The target is the tail fiber assembly protein of Salmonella enterica.

Target sequence: MSYHHGMPFDPQNTDVKETDQFGRKYATRYCTGTGQRDVFPSPIHATEAARIKAQEISVAVSQIVIVQTRLLTSPKDTELNKYLEDWRRYLLEMYDINPANAPQQVGLWPKKPTEV

Starting binder sequence: SADDERRRREMEEALEELIEAAEAKGDESALSLAKLALRLVRKPNENEPKEVFFPAIRRMIRFIRWLLRQ

Co-folded model of the target and the binder:
């Protein structure tokens, strides 16, 4: 995958840039002539993949702690138990990522769990 | 490295003790979490980010100990 890089600063491009599930900002391009915005996610290369893997292992452990603590007061909450299970799976998937061969597109990485 | 292997073995031993303690108390949440942590520690991964992974497992161990005191 490629993205467009090196676009000059455009004063009309003042909108808040989107971030991906890992907190990386997308490169944005505002086409003044058409009024359209193009958002080009940057590829994830091996050094950044290693950083993301480390970050997301820590995030997953923190979320497991938080959700298990919430379950102490709502132990039979089916949706909360599923959310915990999703974070446990996410942790295992992130641990298995090989940064040297990690997907470069953010959309091919494990999906961060969302609470129902 | 020999230091990494020692740290890994220490975490395994701590988690094995926590599994026994969780079983004795019948605490299924603590047991399930300790088993998950042990599975990760036992799965060799030459690409693991040890600077984050070992502290993350240590945090899980501390949390499981806290659970078992409640």
């Amino acid at each position: 995958m490629s993205y467009h890089h090196g676009m000059p600063f455009d004063p009309q491009n003042t909108d808040v840039k989107e971030t991906d599930q890992f907190g990386r900002k997308y490169a944005t391009r505002y086409c003044t002539g058409t009024g359209q915005r193009d958002v080009f996610p940057s590829p994830i290369h091996a050094t950044e993949a290693a950083r993301i893997k480390a970050q997301e292992i820590s995030v997953a452990v923190s979320q497991i702690v938080i959700v298990q603590t919430r379950l102490l007061t709502s132990p039979k909450d089916t949706e909360l138990n599923k959310y915990l299970e999703d974070w446990r799976r996410y942790l295992l998937e992130m641990y298995d990522i090989n940064p040297a061969n990690a997907p470069q597109q953010v959309g091919l990485w494990p999906k961060k769990p969302t609470e129902v | 490295s020999a230091d990494d292997e020692r740290r890994r073995r220490e975490m395994e031993e701590a988690l094995e003790e926590l599994i026994e303690a969780a079983e004795a108390k019948g605490d299924e949440s603590a047991l399930s979490l300790a088993k998950l942590a042990l599975r990760l520690v036992r799965k060799p991964n030459e690409n693991e980010p040890k600077e984050v992974f070992f502290p993350a497992i240590r945090r899980m161990i501390r949390f499981i100990r806290w659970l078992l005191r409640q």

All structures and effects on binding here are computed rather than measured, and reflect how a predicted interface is judged.

## Variant 1

Ala2Gly + Leu40Met + Phe63Met is predicted to fall far short of the starting binder, our template until something improves on it. Binder Leu40 originally lies against target Leu91, Leu92 and Tyr95, and Phe63 against target Val65 and Gln68, while Ala2 makes no lasting contact. The variant cannot be placed reliably, so contacts cannot explain the loss.

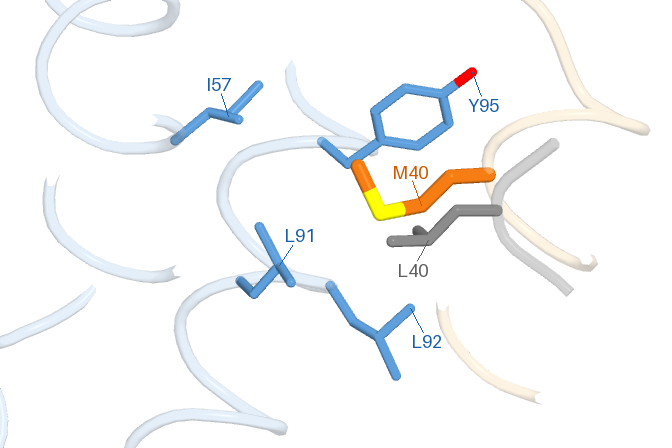
Leu40Met, with the old side chain gray, the new one orange, and target Leu91, Leu92 and Tyr95 blue. Only one of the repeated predictions is pictured each time, with dashes for its possible hydrogen bonds; the discussion ignores those that don't recur across predictions.

## Variant 2

Leu36Met + Leu40Met + Ala56Glu registers as a predicted affinity gain and becomes the template. Both methionines, in binder helix 2, keep the leucines' partners, and Met40 adds a backbone hydrogen bond to target Tyr95. In helix 3, Glu56 reaches beyond target Val61 to Ile57 and hydrogen-bonds to target Ser58. Longer side chains may help, but no substitution can be credited alone.

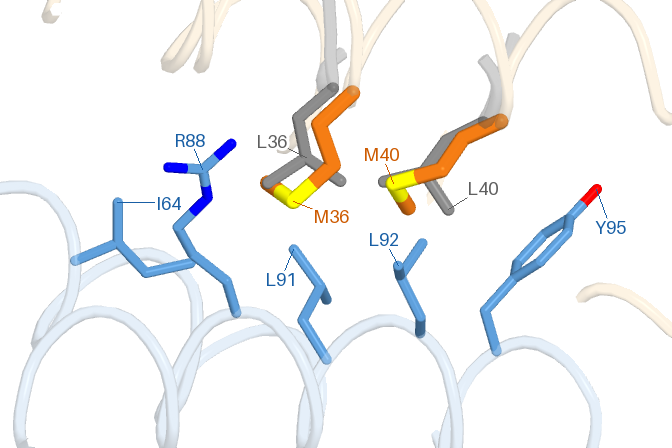
Leu40Met and Leu36Met beside target Arg88, Leu91, Leu92 and Tyr95.

## Variant 3

For Arg59Leu, the predicted outcome is higher affinity, and it is carried forward. This helix 3 position gives up hydrogen bonds to target Ser58 and Ser62 but still touches Val61, whose nonpolar surface may suit leucine better. Binder Arg39 also gains a salt bridge to target Asp96.

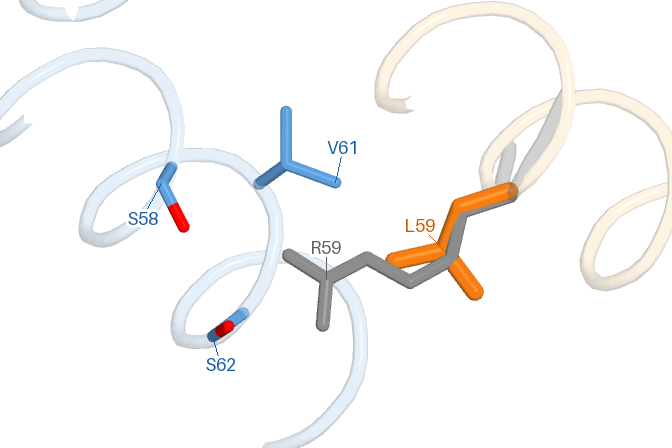
Arg59Leu near target Ser58, Val61 and Ser62.

## Variant 4

Once Arg39Met + Phe53Val + Met60Phe is made, the modelled interaction is severely undermined. Neutral Met39 loses the salt bridge to target Asp96. In helix 3, Phe53 spans target Lys53, Ala54, Ile57 and Tyr95, whereas the smaller valine reaches only Tyr95. These losses may outweigh Phe60's added contact with target Ile64.

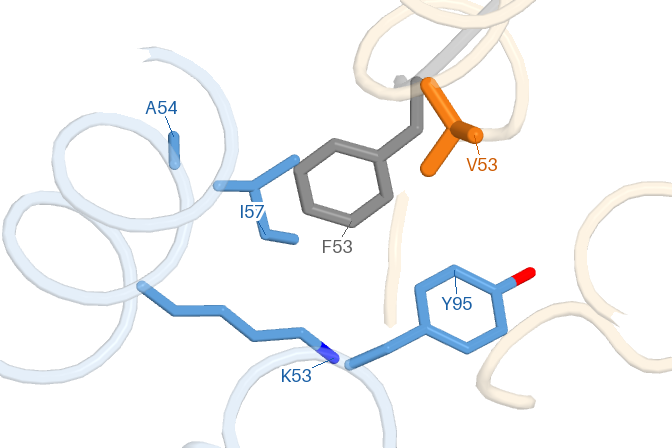
Phe53Val among target Lys53, Ala54, Ile57 and Tyr95.

## Variant 5

If we introduce Ser32Asn + Asn45Asp + Glu48Pro, we expect much looser binding. Position 32 still only grazes target Arg88, so the binder loop is the likelier cause. There, Asp45 drops a hydrogen bond to the backbone of target Tyr95, and Pro48 touches target Lys53 without glutamate's salt bridge.

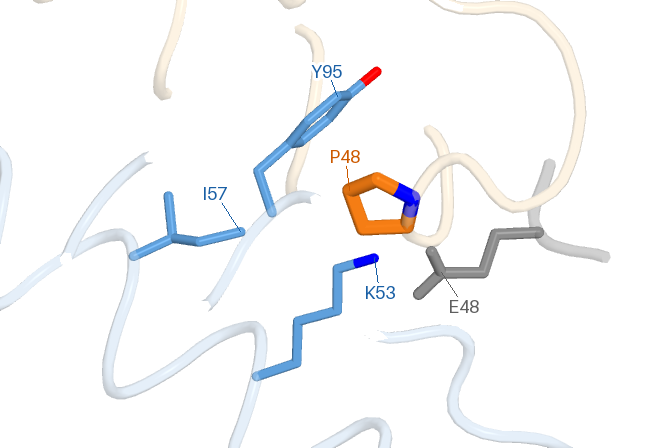
Glu48Pro near target Lys53, Ile57 and Tyr95, with the old binder overlaid on the new pose.

## Variant 6

Ser32Arg + Phe53Met + Glu56Phe is predicted to underperform the template by a wide margin. No dependable arrangement emerges, leaving the cause open. Arg32 might repel target Arg88, while the other substitutions alter two residues that cover target Ile57.

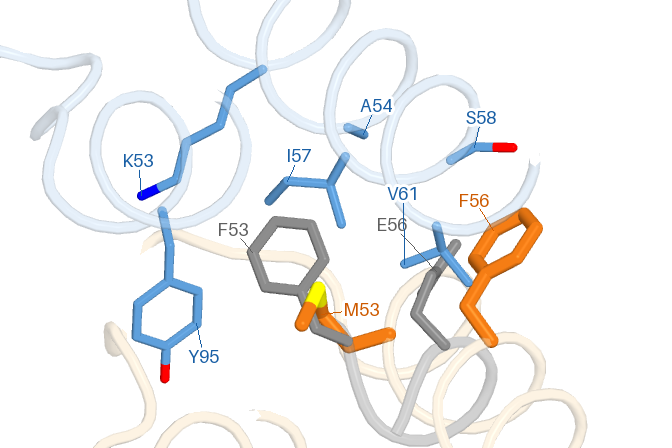
Phe53Met and Glu56Phe beside target Ile57, Val61 and Tyr95.

## Variant 7

Met60Leu comes out as roughly neutral for predicted affinity, so the template keeps methionine. Leucine at this helix 3 position retains target Val61 but loses Leu91, suggesting that the latter contact is dispensable.

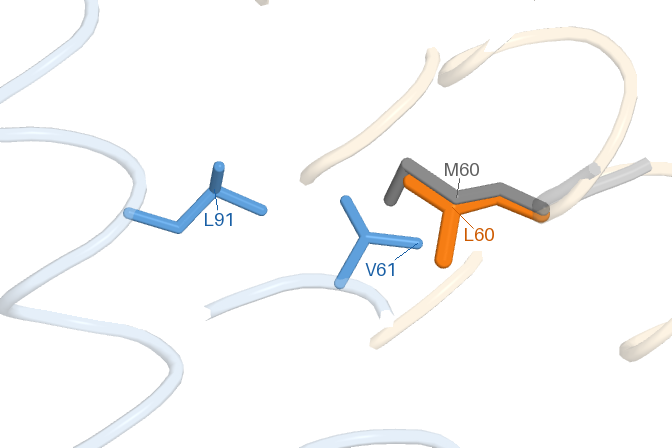
Met60Leu with target Val61 and Leu91.

## Variant 8

For Met36Leu + Asn45Asp + Leu59Arg, the prediction is a loss of affinity. Leu36 no longer reaches target Leu91, Asp45 again lets go of target Tyr95, and Arg59 recovers its hydrogen bond to target Ser62. Undoing the favorable Arg59Leu probably contributes, and binder Arg39's salt bridge disappears too.

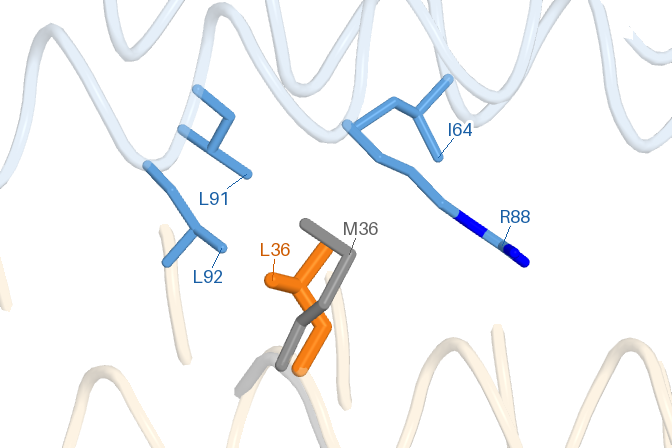
Met36Leu near target Arg88, Leu91 and Leu92.

## Variant 9

With Met36Phe + Glu56His + Gln70Ser in place, the computed interaction is greatly weakened. Phe36 keeps methionine's partners, His56 trades target Ile57 for Ser58, and terminal Ser70 loses a faint touch on target Leu72. The binder shifts, perhaps to accommodate the rings, and its Leu33 and Arg39 lose their contacts.

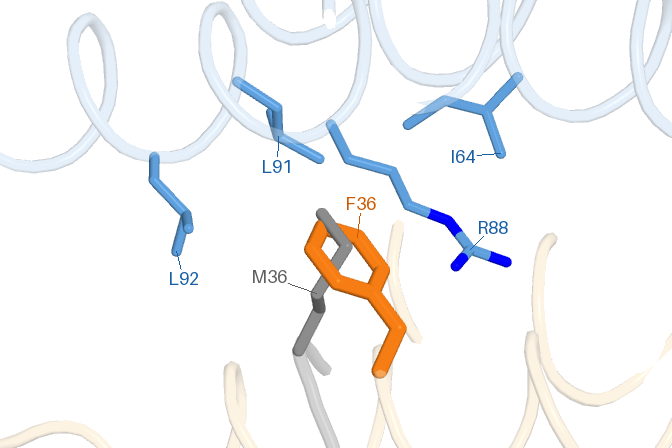
Met36Phe beside target Ile64, Arg88, Leu91 and Leu92.

## Variant 10

Introducing Asn45Ile + Glu56His + Leu59Val is expected to loosen binding sharply. Ile45 lacks the amide that hydrogen-bonds to target Tyr95, and the shorter Val59 hardly reaches target Val61. His56 keeps glutamate's packing partners, so the damage may lie elsewhere, including in the binder loop, where Asn47 and Glu48 also lose contacts.

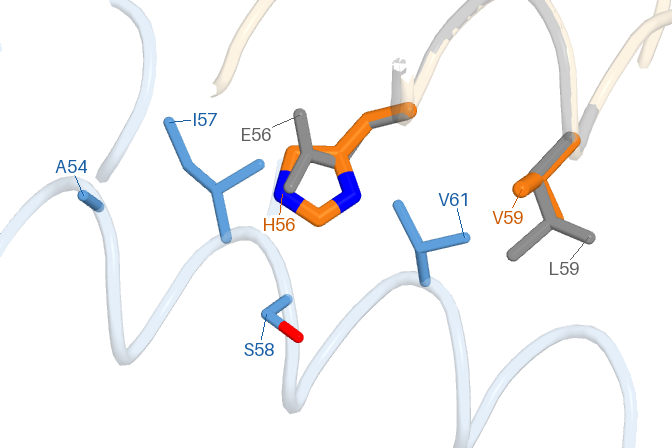
Glu56His and Leu59Val facing target Ile57, Ser58 and Val61.

## Variant 11

Ser32Ala + Glu48Ser + Glu56Lys trails the template badly in the prediction and has no trustworthy placement. Ser32 has little contact to lose, but Glu48 pairs with target Lys53. Removing that acid while reversing the charge at binder position 56 plausibly spoils the electrostatic match.

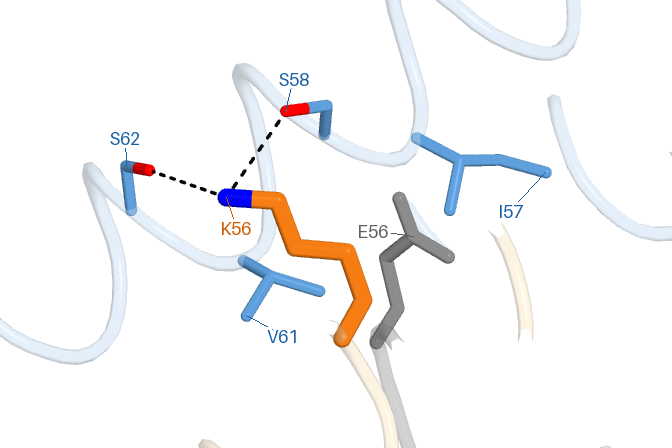
Glu56Lys near target Ile57, Ser58 and Val61.

## Variant 12

Phe63Met is flagged as a predicted affinity loss. This helix 3 residue still meets target Val65 and Gln68, so the partners alone do not explain it. A flat, rigid ring may cover them better than a flexible chain.

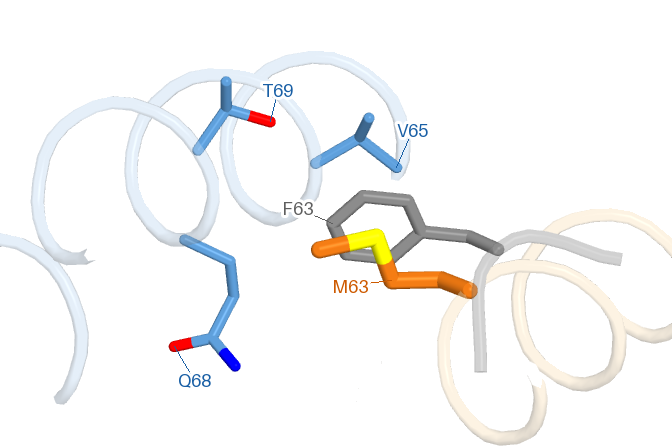
Phe63Met beside target Val65, Gln68 and Thr69.

## Variant 13

For Lys43Arg + Pro44Gly + Phe53Trp, the computed outcome is lower affinity. In the loop, Arg43 exchanges a backbone hydrogen bond to target Tyr95 for a salt bridge to target Asp96. Gly44 and Trp53 keep their predecessors' contacts, though glycine may slacken the loop and tryptophan may crowd its site.

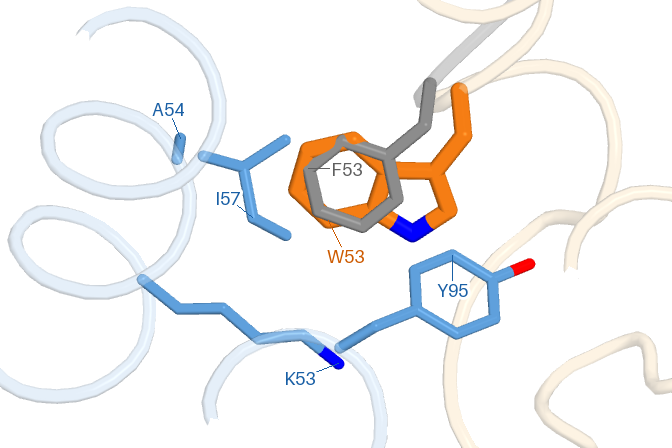
Phe53Trp among target Lys53, Ala54, Ile57 and Tyr95.

## Variant 14

Once Ser29Asn + Met36Leu + Lys43Tyr is made, the modelled interaction is strengthened, and all three enter the template. In helix 2, Ser29 merely brushes target Gln68, whereas Asn29 hydrogen-bonds to it through the backbone, rests against target Leu84, and hydrogen-bonds to target Asn81 and Arg88. Leu36 loses target Leu92, and Tyr43 preserves the backbone bond to target Tyr95. Asparagine, whose amide both donates and accepts hydrogen bonds, is the likeliest contributor, but it is not tested alone.

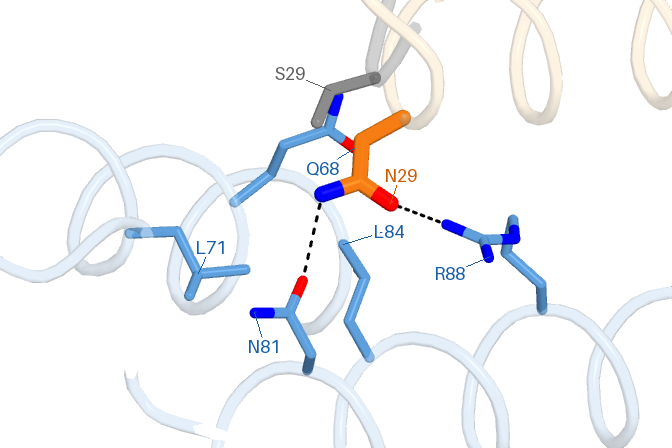
Ser29Asn with target Gln68, Asn81, Leu84 and Arg88.

## Variant 15

If we introduce Met40Asn, predicted binding becomes far looser. Position 40 loses both its packing and its backbone hydrogen bond with target Tyr95, and the binder sits differently. A short polar side chain apparently cannot replace methionine against this aromatic ring.

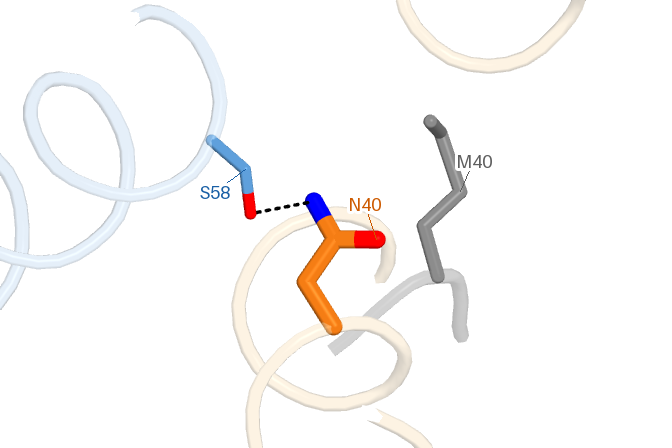
Met40Asn and target Ser58, with the old binder overlaid on the new pose.

## Variant 16

Arg39Trp is predicted to do far worse than the template. From helix 2, arginine lies along target Leu92 and pairs with Asp96. Tryptophan is bulky and uncharged, and either property could hurt, but the modelled complex is too uncertain to show which.

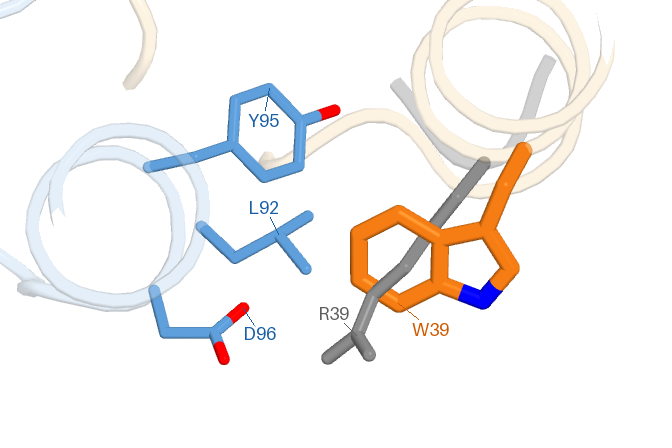
Arg39Trp near target Leu92, Tyr95 and Asp96.

## Variant 17

Glu56Tyr + Leu59Ile + Phe63Trp registers as a large predicted affinity loss. Tyr56 and Ile59 both leave target Val61, and Trp63 moves from target Gln68 toward Ser62 and Ile66. The larger rings may drive the binder's shift, which also costs its Asn29 much of its network.

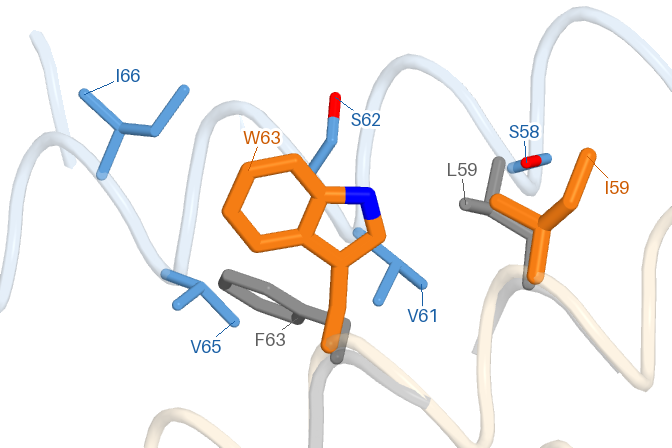
Phe63Trp and Leu59Ile near target Ser58, Val61, Val65 and Ile66, with the old binder overlaid on the new pose.

## Variant 18

For Met60Leu on the current template, the prediction is again little change in affinity, and methionine stays. Either side chain touches target Val61, and binder Leu59's loss of that same contact carries no evident cost.

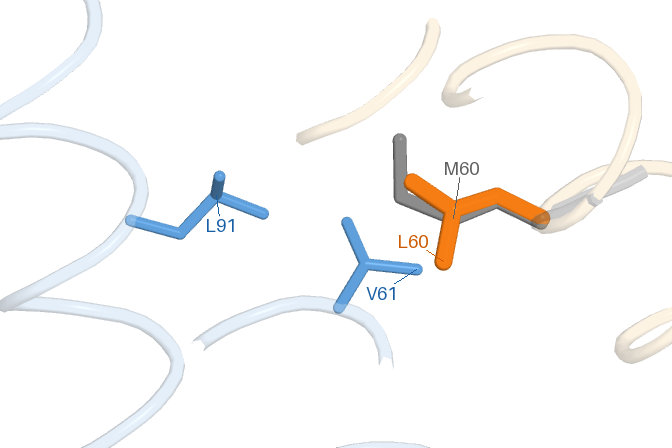
Met60Leu beside target Val61 and Leu91.

## Variant 19

With Leu33Phe + Leu36Phe + Glu56Tyr in place, the computed interaction is badly undermined. In the template, Leu33 meets target Ile64, Leu36 meets target Arg88 and Leu91, and Glu56 meets target Ile57 and Val61. The rings may overfill the interface, though no reliable structure emerges to confirm this.

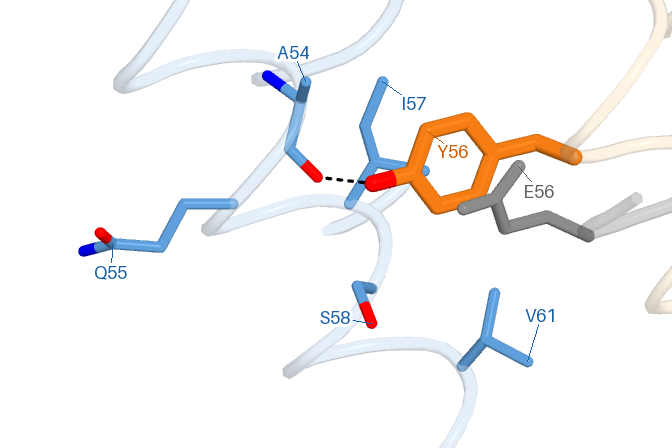
Glu56Tyr near target Ala54, Ile57, Ser58 and Val61.

## The resulting design and what the target favors

The best design is variant 14, predicted to bind far better than the start. It carries Ser29Asn + Leu40Met + Lys43Tyr + Ala56Glu + Arg59Leu, with position 36 back at leucine.

Final binder sequence: SADDERRRREMEEALEELIEAAEAKGDENALSLAKLALRMVRYPNENEPKEVFFPEIRLMIRFIRWLLRQ

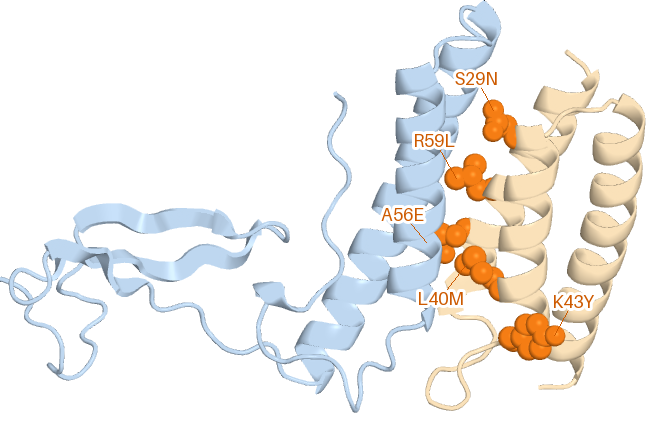
The final complex, with the target pale blue, the binder pale orange, and side chains that differ from the start as orange spheres.

The predictions favor a nonpolar core of well-sized side chains. On binder helix 2, that means Leu33 against target Ile64, leucine or methionine at 36, and Met40 against target Tyr95. On helix 3, it means Phe53 between target Ile57 and Tyr95, Phe63 over target Val65, and Glu56, Leu59 and either methionine or leucine at 60 around target Val61.

Around that core, they favor matched polar partners: Asn29 for target Gln68, Asn81 and Arg88, positive Arg39 for target Asp96, and negative Glu48 for target Lys53.

They disfavor a short polar residue at binder position 40, tryptophan at 39 and methionine at 63. Rings at 36 or 56, and replacements for Asn45, Glu48 or Phe53, also look best avoided, although that evidence comes only from combined substitutions.